Tuning a minibinder against a folate-pathway pyrophosphokinase

A tryptophan, set in a loop between two arginines, is the most distinctive residue of this site on 2-amino-4-hydroxy-6-hydroxymethyldihydropteridine pyrophosphokinase from Saccharospirillaceae. Nearby lie a glutamine-rich helix and a strand bearing two aspartates. All structures and binding effects described here come from computation, not measurement.

The target sequence is: MSHAWIALGSNLGDSGALLDEALEQIAQLPDSQLLASSARYRTAPIGGPEQPDYLNAACLIDTHLEPTELLQALQQIEQSAGRERHERWGPRTLDLDIIAIDNLLSTDPILTLPHPRAHQRAFVLYPLADLSPRPLIAGHNVQHWLDLVADQAIKRLPD

The 64-residue binder starts as: RSILEIFESDDLTLEEMIELALQRGEFSPEMAEALLELAREFGDEFAQHFARKQFFRQYGFRLN

Modelled complex:
């Protein structure tokens, strides 16, 4: 069994319901158990086309899935959400990212672990700080990185 | 049409997406090879979804 930290984001439609549905599907992954989920956070999109604000969260799972199997399972959840809404030019429906799996280091381009930019993103770090245990990212704990992103606007939503 | 709008569309094949991202220096040759391997294992549509996600991350578009 491995600990995997997963970041969730959505800015299309009822984003709260989309995150709830994604967490339910993650909890039902084979050989896996959802251990914890964070509060929800609202952030502005970074760059790109004009879009609504995002809802962001994170979760911690325990899993026997191999890292690439977990990646494939999460992408199937993303694609299912996208097909159901059928948006060609609209906001992104659901984005799921693996932030870390235990203390694994990977330079594989399709599965870089820890996530190479998580430590630069308040919308990843704040939800991760709600979880216990927390991953090391780029050799430091989550709190170390939180101190460095204080200038990024983010709002914790009530539970 | 901007490059971002083109890459978001359904108009590109996986190979066209990879070629465009390589030409712009957005993907390494290693990423391109990994995407083709991903397509062989899980199909082109799955690899295209992953490629779009990786491309937008480099422009800061990842879902935040």
């Amino acid at each position: 069994m491995s600990h995997a930290w997963i970041a969730l984001g959505s800015n299309l439609g009822d984003s709260g319901a989309l995150l709830d549905e994604a967490l339910e599907q993650i909890a039902q992954l084979p050989d896996s158990q959802l251990l914890a989920s964070s509060a929800r956070y609202r952030t502005a999109p970074i760059g790109g086309p004009e879009q609504p604000d995002y809802l962001n969260a994170a979760c911690l799972i325990d899993t026997h899935l191999e890292p690439t199997e977990l990646l494939q399972a999460l992408q199937q959840i993303e694609q299912s959400a996208g097909r159901e809404r059928h948006e060609r030019w609209g906001p992104r429906t659901l984005d799921l990212d693996i932030i870390a799996i235990d203390n694994l280091l990977s330079t594989d381009p399709i599965l870089t672990l820890p996530h190479p930019r998580a430590h630069q993103r308040a919308f990843v770090l704040y939800p991760l700080a709600d979880l216990s245990p927390r991953p090391l990212i780029a050799g430091h704990n989550v709190q170390h990185w939180l101190d460095l992103v204080a200038d990024q606007a983010i709002k914790r939503l009530p539970d | 049409r901007s490059i971002l709008e083109i890459f978001e569309s359904d108009d590109l094949t996986l190979e066209e997406m990879i070629e465009l991202a390589l030409q712009r220096g957005e993907f390494s040759p290693e990423m391109a090879e990994a995407l083709l391997e991903l397509a062989r294992e899980f199909g082109d549509e799955f690899a295209q979804h992953f490629a779009r996600k990786q491309f937008f991350r480099q422009y800061g578009f990842r879902l935040n």

Each candidate is made from, and compared with, the current lead, the best design so far. Mutations are always in the binder; residues in three-letter form belong to the target unless marked as the binder's.

Candidate 1. In the binder's third helix, alanine 34 to glycine alters a residue resting on Ile110, and glutamate 41 to arginine alters one with no lasting target contact. The predicted effect is positive, and this becomes the current lead. The glycine only grazes Ile110, while the arginine hydrogen-bonds to Thr68 and forms a salt bridge with Glu69. Placing a positive charge beside an acidic residue probably helps, although the mutations are not tested separately.

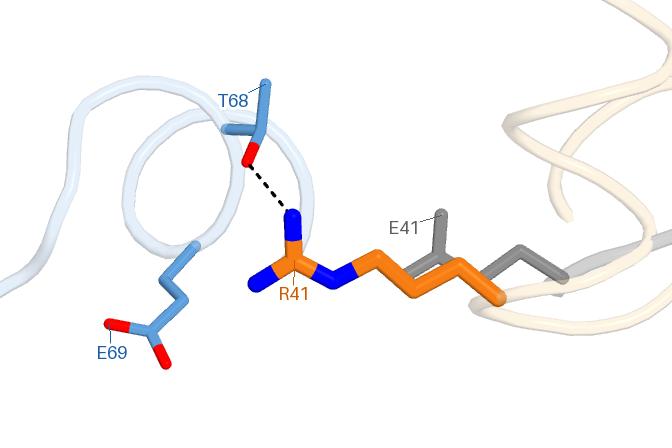
Glutamate 41 to arginine beside Thr68 and Glu69, with the old side chain gray, the new one orange and target residues blue. Dashes in these pictures mark polar contacts in a single prediction; the text counts only contacts that most of the models share.

Candidate 2. Leucine 38 to isoleucine reshapes a third-helix side chain that lies against Ile110. The candidate is predicted to bind much worse and is dropped. It cannot be placed reliably on the target, so there are no new contacts to read. Isoleucine branches close to the backbone, which may suit this helical position poorly despite its similar greasiness.

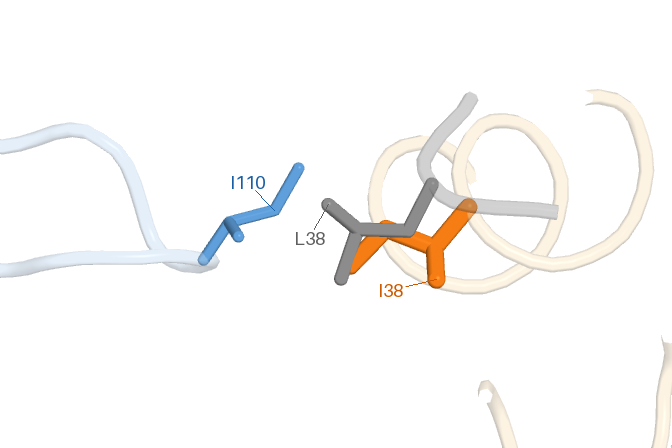
Leucine 38 to isoleucine, with target Ile110.

Candidate 3. Glutamate 45 to leucine removes a charge from the fourth helix. This glutamate pairs with Arg83 in the starting design but has no stable partner in the current lead. The modelled interaction gets weaker, and the glutamate stays. Leucine finds no partner either, so the contacts leave the result unexplained.

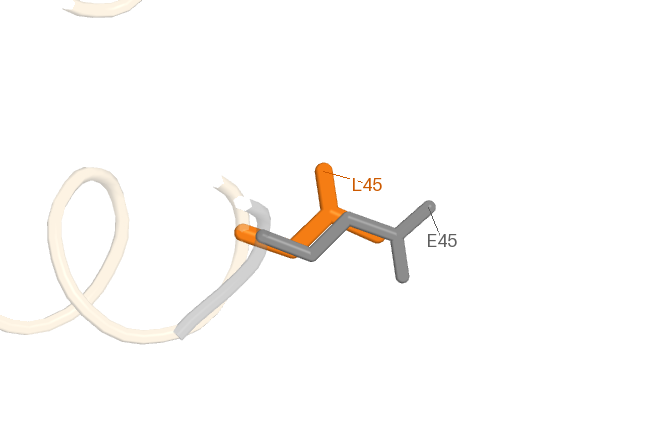
Glutamate 45 to leucine, with no target residue near enough to draw.

Candidate 4. Leucine 63 to glutamine falls in the binder's tail, where the leucine leans on Phe123. This candidate is predicted to bind better and takes over as lead. Glutamine keeps that contact, hydrogen-bonds to Thr43 and Asn56, and lies against Tyr54 with a backbone hydrogen bond as well. An amide seems well suited to these strands, which mix polar and aromatic side chains.

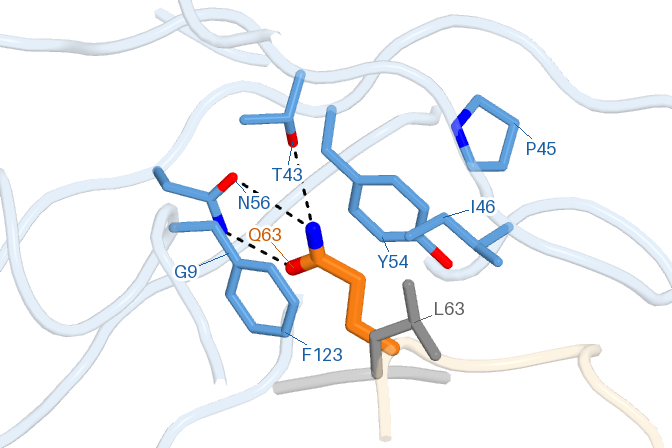
Leucine 63 to glutamine among target residues including Thr43, Tyr54, Asn56 and Phe123.

Candidate 5. Leucine 4 to glutamate changes a first-helix residue with no persistent target contact, and glutamate 45 to lysine reverses a charge that just brushes Gln79. The predicted effect is negative, so neither is kept. The new glutamate finds no partner, and the lysine likewise only brushes Gln79. The binder's Asn64 loses a backbone hydrogen bond to Arg121, but the cause of the decline is unclear.

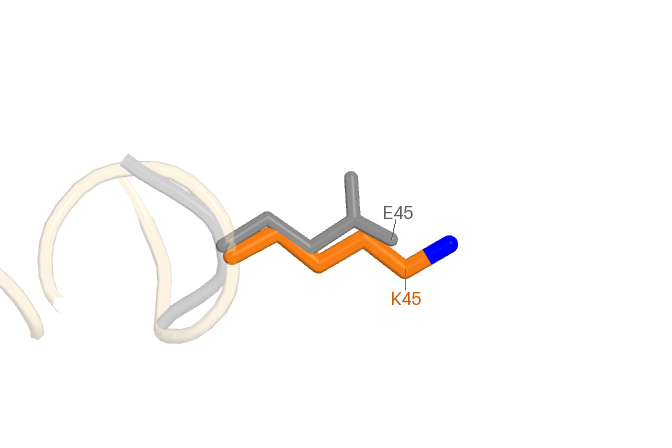
Glutamate 45 to lysine, with no target residue within drawing range.

Candidate 6. Phenylalanine 46 to tyrosine modifies a fourth-helix ring that sits against Leu71, Gln72 and Gln75, with a backbone hydrogen bond to Gln75. Phenylalanine 61 to methionine replaces a tail ring touching Pro49. The modelled interaction weakens, and the lead stands. Tyrosine meets Gln72, Gln76 and Gln79, giving up Leu71 and Gln75, while methionine only skims Gln51. The added hydroxyl may displace the ring, but either mutation could be responsible.

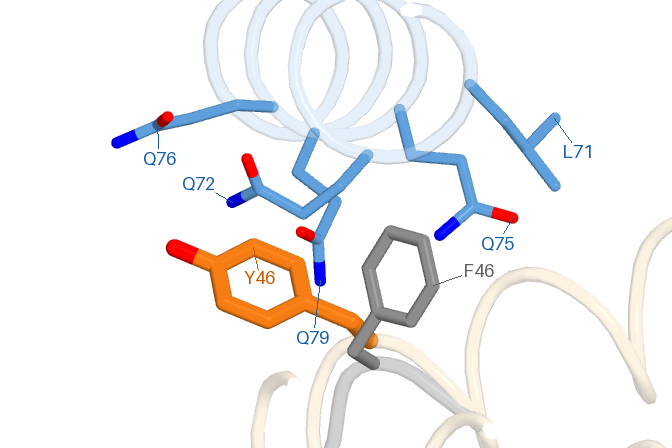
Phenylalanine 46 to tyrosine, with Leu71, Gln72, Gln75, Gln76 and Gln79.

Candidate 7. Glutamate 37 to arginine alters a third-helix residue without a regular partner. Asparagine 64 to glutamine lengthens the binder's last residue, which hydrogen-bonds to Arg117 and Arg121. The pair is predicted to bind better, and both mutations carry forward. The arginine forms a salt bridge with Asp108, while the glutamine retains only a backbone hydrogen bond to Arg121. The new charge pair is the likelier source of the gain, though it is not isolated.

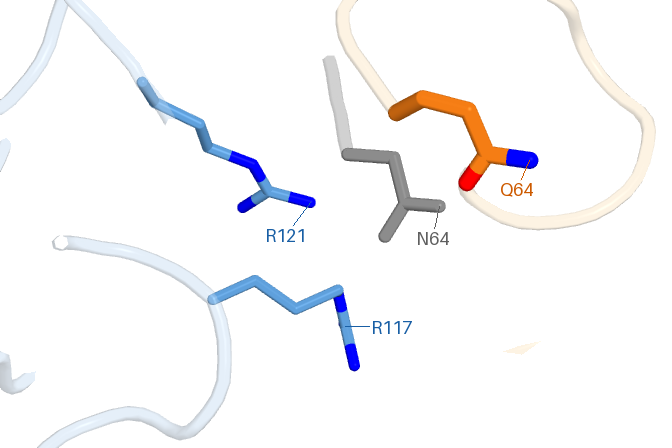
Asparagine 64 to glutamine beside Arg117 and Arg121.

Candidate 8. Phenylalanine 61 to arginine replaces the ring on Pro49, at a position whose backbone now hydrogen-bonds to Gln51. Predicted binding is essentially unchanged, and the lead is retained. The arginine makes no lasting contact, and the binder's Gln63 lets go of Thr43, Tyr54 and Asn56. That these losses cost so little suggests the tail has more than one acceptable arrangement.

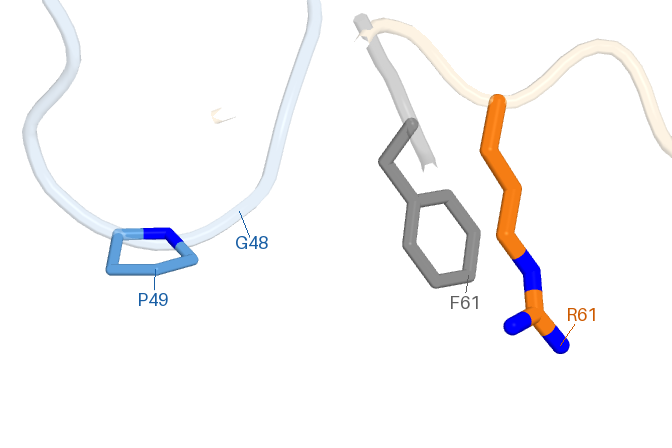
Phenylalanine 61 to arginine near Gly48 and Pro49.

Candidate 9. Lysine 53 to arginine changes a fourth-helix residue that forms salt bridges with Glu78 and Asp97, hydrogen-bonds to the Leu96 backbone and lies near Arg92. Glutamine 63 to threonine shortens the side chain bonded to Thr43 and Asn56. The predicted effect is neutral, and neither is adopted. Arginine reproduces the lysine's contacts, suggesting that either long, positive side chain fits this acidic patch. Threonine moves to Ile46, touching it and hydrogen-bonding to its backbone.

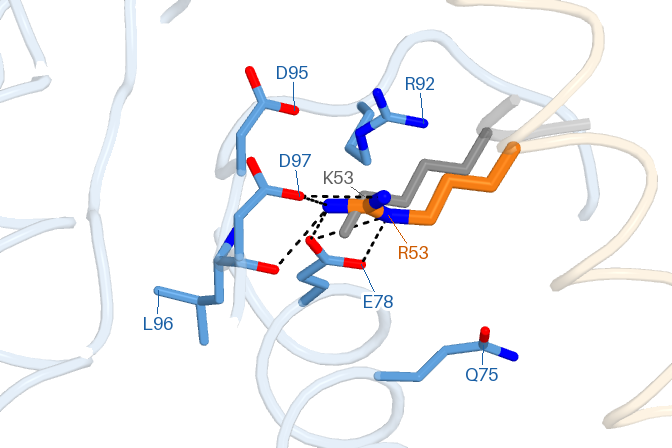
Lysine 53 to arginine, with Gln75, Glu78, Arg92, Asp95, Leu96 and Asp97.

Candidate 10. Methionine 31 to tyrosine enlarges a third-helix residue resting on Pro109. Arginine 52 to valine removes a fourth-helix side chain that lies along Trp89 and hydrogen-bonds to the backbone of Trp89 and Gly90. The modelled interaction gets far weaker, and the candidate is discarded. No trustworthy binding arrangement emerges. Valine cannot supply those side-chain hydrogen bonds, and tyrosine may crowd Pro109, but the two explanations cannot be separated.

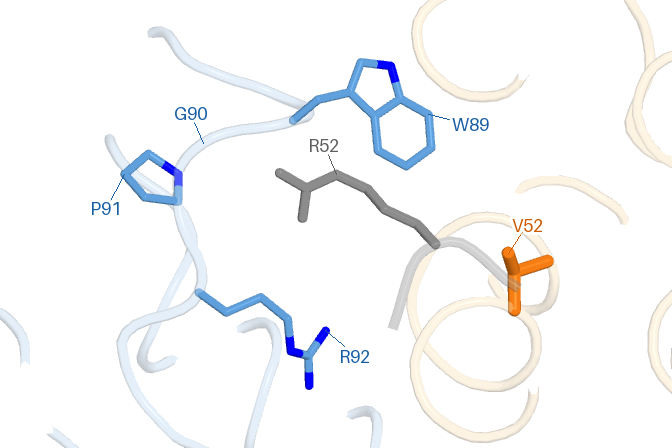
Arginine 52 to valine beside Trp89, Gly90, Pro91 and Arg92.

Candidate 11. Lysine 53 to threonine takes away the charge paired with Glu78 and Asp97, while phenylalanine 61 to isoleucine replaces the ring on Pro49. The candidate is predicted to bind worse and is set aside. Threonine hardly reaches Glu78 or Arg92, isoleucine has no stable contact, and the binder shifts, losing touch with Pro109. Since candidate 8 tolerates losing the ring, the missing salt bridges are the more plausible cause.

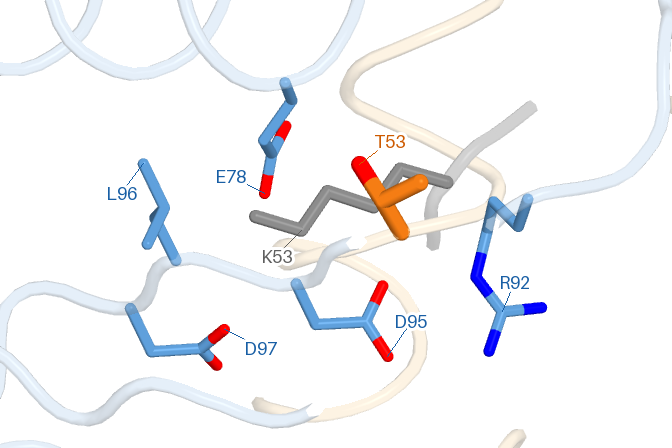
Lysine 53 to threonine, with Glu78, Arg92, Asp95, Leu96 and Asp97.

Candidate 12. Phenylalanine 50 to threonine shrinks a fourth-helix residue touching Leu71 and Ile110, and glutamine 63 to isoleucine removes the amide bonded to Thr43 and Asn56. The predicted effect is negative, leaving the lead in place. The binder moves: threonine keeps Ile110 and hydrogen-bonds to Gln75 but loses Leu71, while isoleucine touches only Ile46. Reduced hydrophobic burial, lost tail hydrogen bonds or both may account for this.

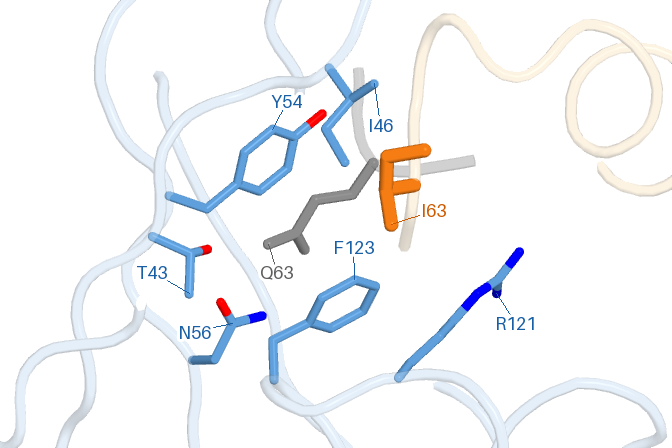
Glutamine 63 to isoleucine among target residues including Thr43, Ile46, Tyr54, Asn56 and Phe123.

Candidate 13. Phenylalanine 42 to arginine replaces a third-helix ring lying across Thr68 and Gln72. It is predicted to bind much worse and goes no further. The model finds no dependable placement for the binder. As the only mutation, it suggests that a flexible, charged side chain cannot substitute for this flat hydrophobic ring, even with acidic residues nearby.

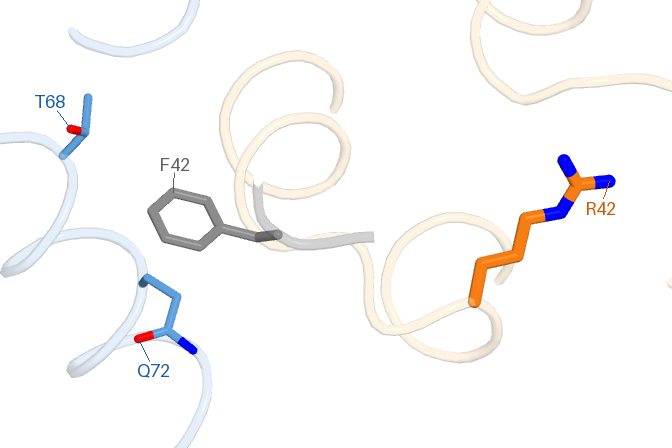
Phenylalanine 42 to arginine beside Thr68 and Gln72.

Candidate 14. Phenylalanine 46 to serine removes the ring against Gln72 and Gln75, and phenylalanine 61 to leucine removes the one on Pro49. The modelled interaction gets stronger, making this the new lead. Serine keeps the backbone hydrogen bond to Gln75 and adds one through its side chain, while leucine only grazes Gln51. The binder resettles, bringing its Phe42 against Glu69 and its His49 into a hydrogen bond with Glu78. A small polar residue may fit the glutamine-rich helix better, though the credit belongs to the pair.

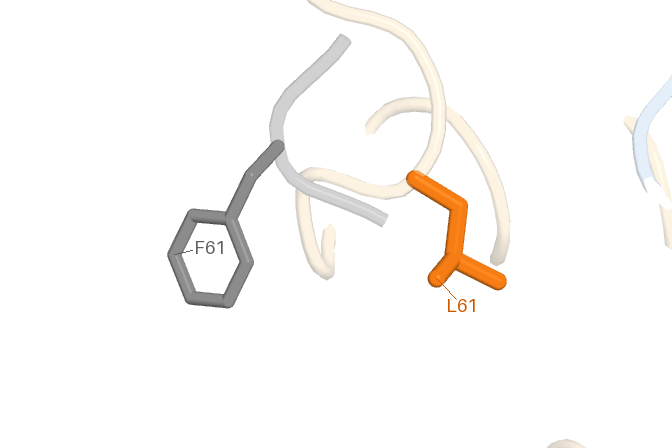
Phenylalanine 61 to leucine, with no target residue close enough to show.

Candidate 15. Leucine 38 to tyrosine enlarges the residue on Ile110. Glutamine 64 to leucine replaces a side chain that now lies against Tyr54 and Phe123 and hydrogen-bonds to Asn56. Predicted binding stays about level, so the lead is kept. In a shifted arrangement, tyrosine meets Gln72 and hydrogen-bonds to Gln75, while leucine nestles among Asp97, His115, Arg117, Phe123 and Val124. The binder's Ser46 loses its bonds to Gln75, so gains and losses may cancel.

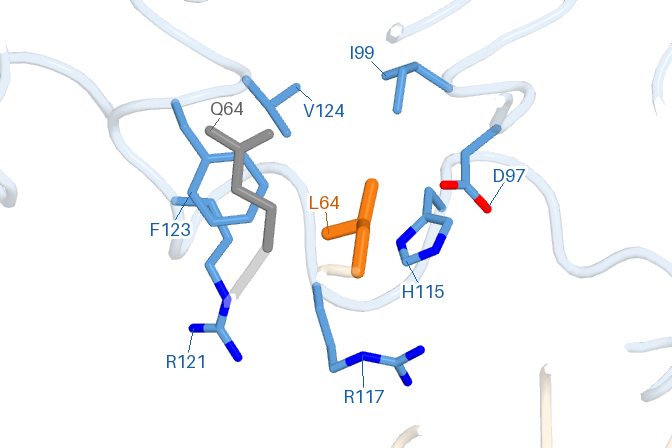
Glutamine 64 to leucine among target residues including Asp97, His115, Arg117, Phe123 and Val124.

Candidate 16. Arginine 41 to tyrosine removes the charge now paired with Glu66 and Glu69. Glutamine 63 to aspartate adds a negative charge where the glutamine now only brushes Ile46 and Tyr54. The predicted effect is strongly negative, and both are rejected. No reliable complex is found. Losing the salt bridges is a plausible cause, but the aspartate may contribute too.

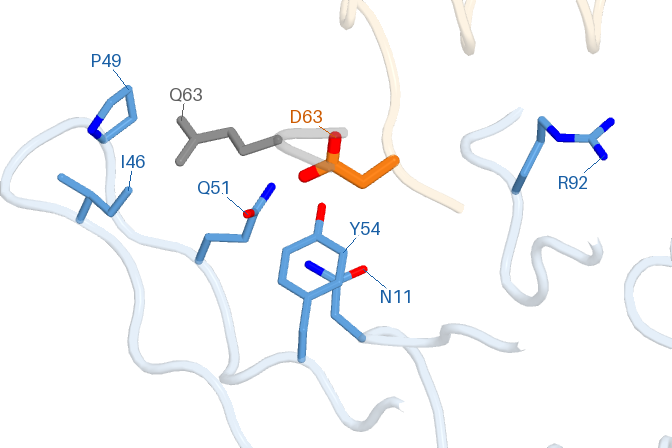
Glutamine 63 to aspartate near target residues including Ile46, Gln51, Tyr54 and Arg92.

The best design overall is candidate 14, which has a confidently modelled interface and is predicted to bind far better than the start. It carries the binder residues Gly34, Arg37, Arg41, Ser46, Leu61, Gln63 and Gln64.

Its sequence is: RSILEIFESDDLTLEEMIELALQRGEFSPEMAEGLLRLARRFGDESAQHFARKQFFRQYGLRQQ

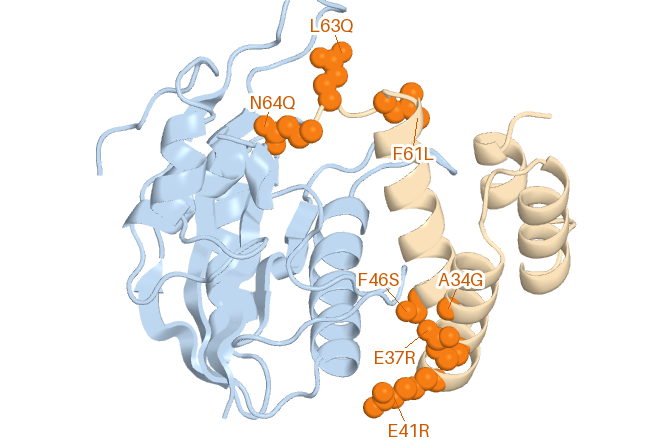
The final complex, with the target pale blue, the binder pale orange and side chains that differ from the start as orange spheres.

The predictions favor a binder that meets this target's acidic residues with long, positive side chains: arginine at binder position 37 for Asp108, arginine at 41 for Glu66 and Glu69, and lysine or arginine at 53 for Glu78 and Asp97. The binder's Arg57 and Arg62 also engage the aspartate-bearing strand, though neither is varied here.

Hydrophobic support comes from the binder's Phe42 against the helix holding Thr68 and Gln72, its Leu38 and Phe50 against Ile110, and its Met31 against Pro109. Serine at 46, tested alongside leucine at 61, suits Gln75, and a tail glutamine at 63 or 64 can reach Tyr54 and Asn56.

The clearest things to avoid, by these predictions, are isoleucine at 38 and arginine at 42; leucine at 45 is also unfavorable. Paired mutations further caution against removing the positive charge at 41, 52 or 53, or shrinking the ring at 50.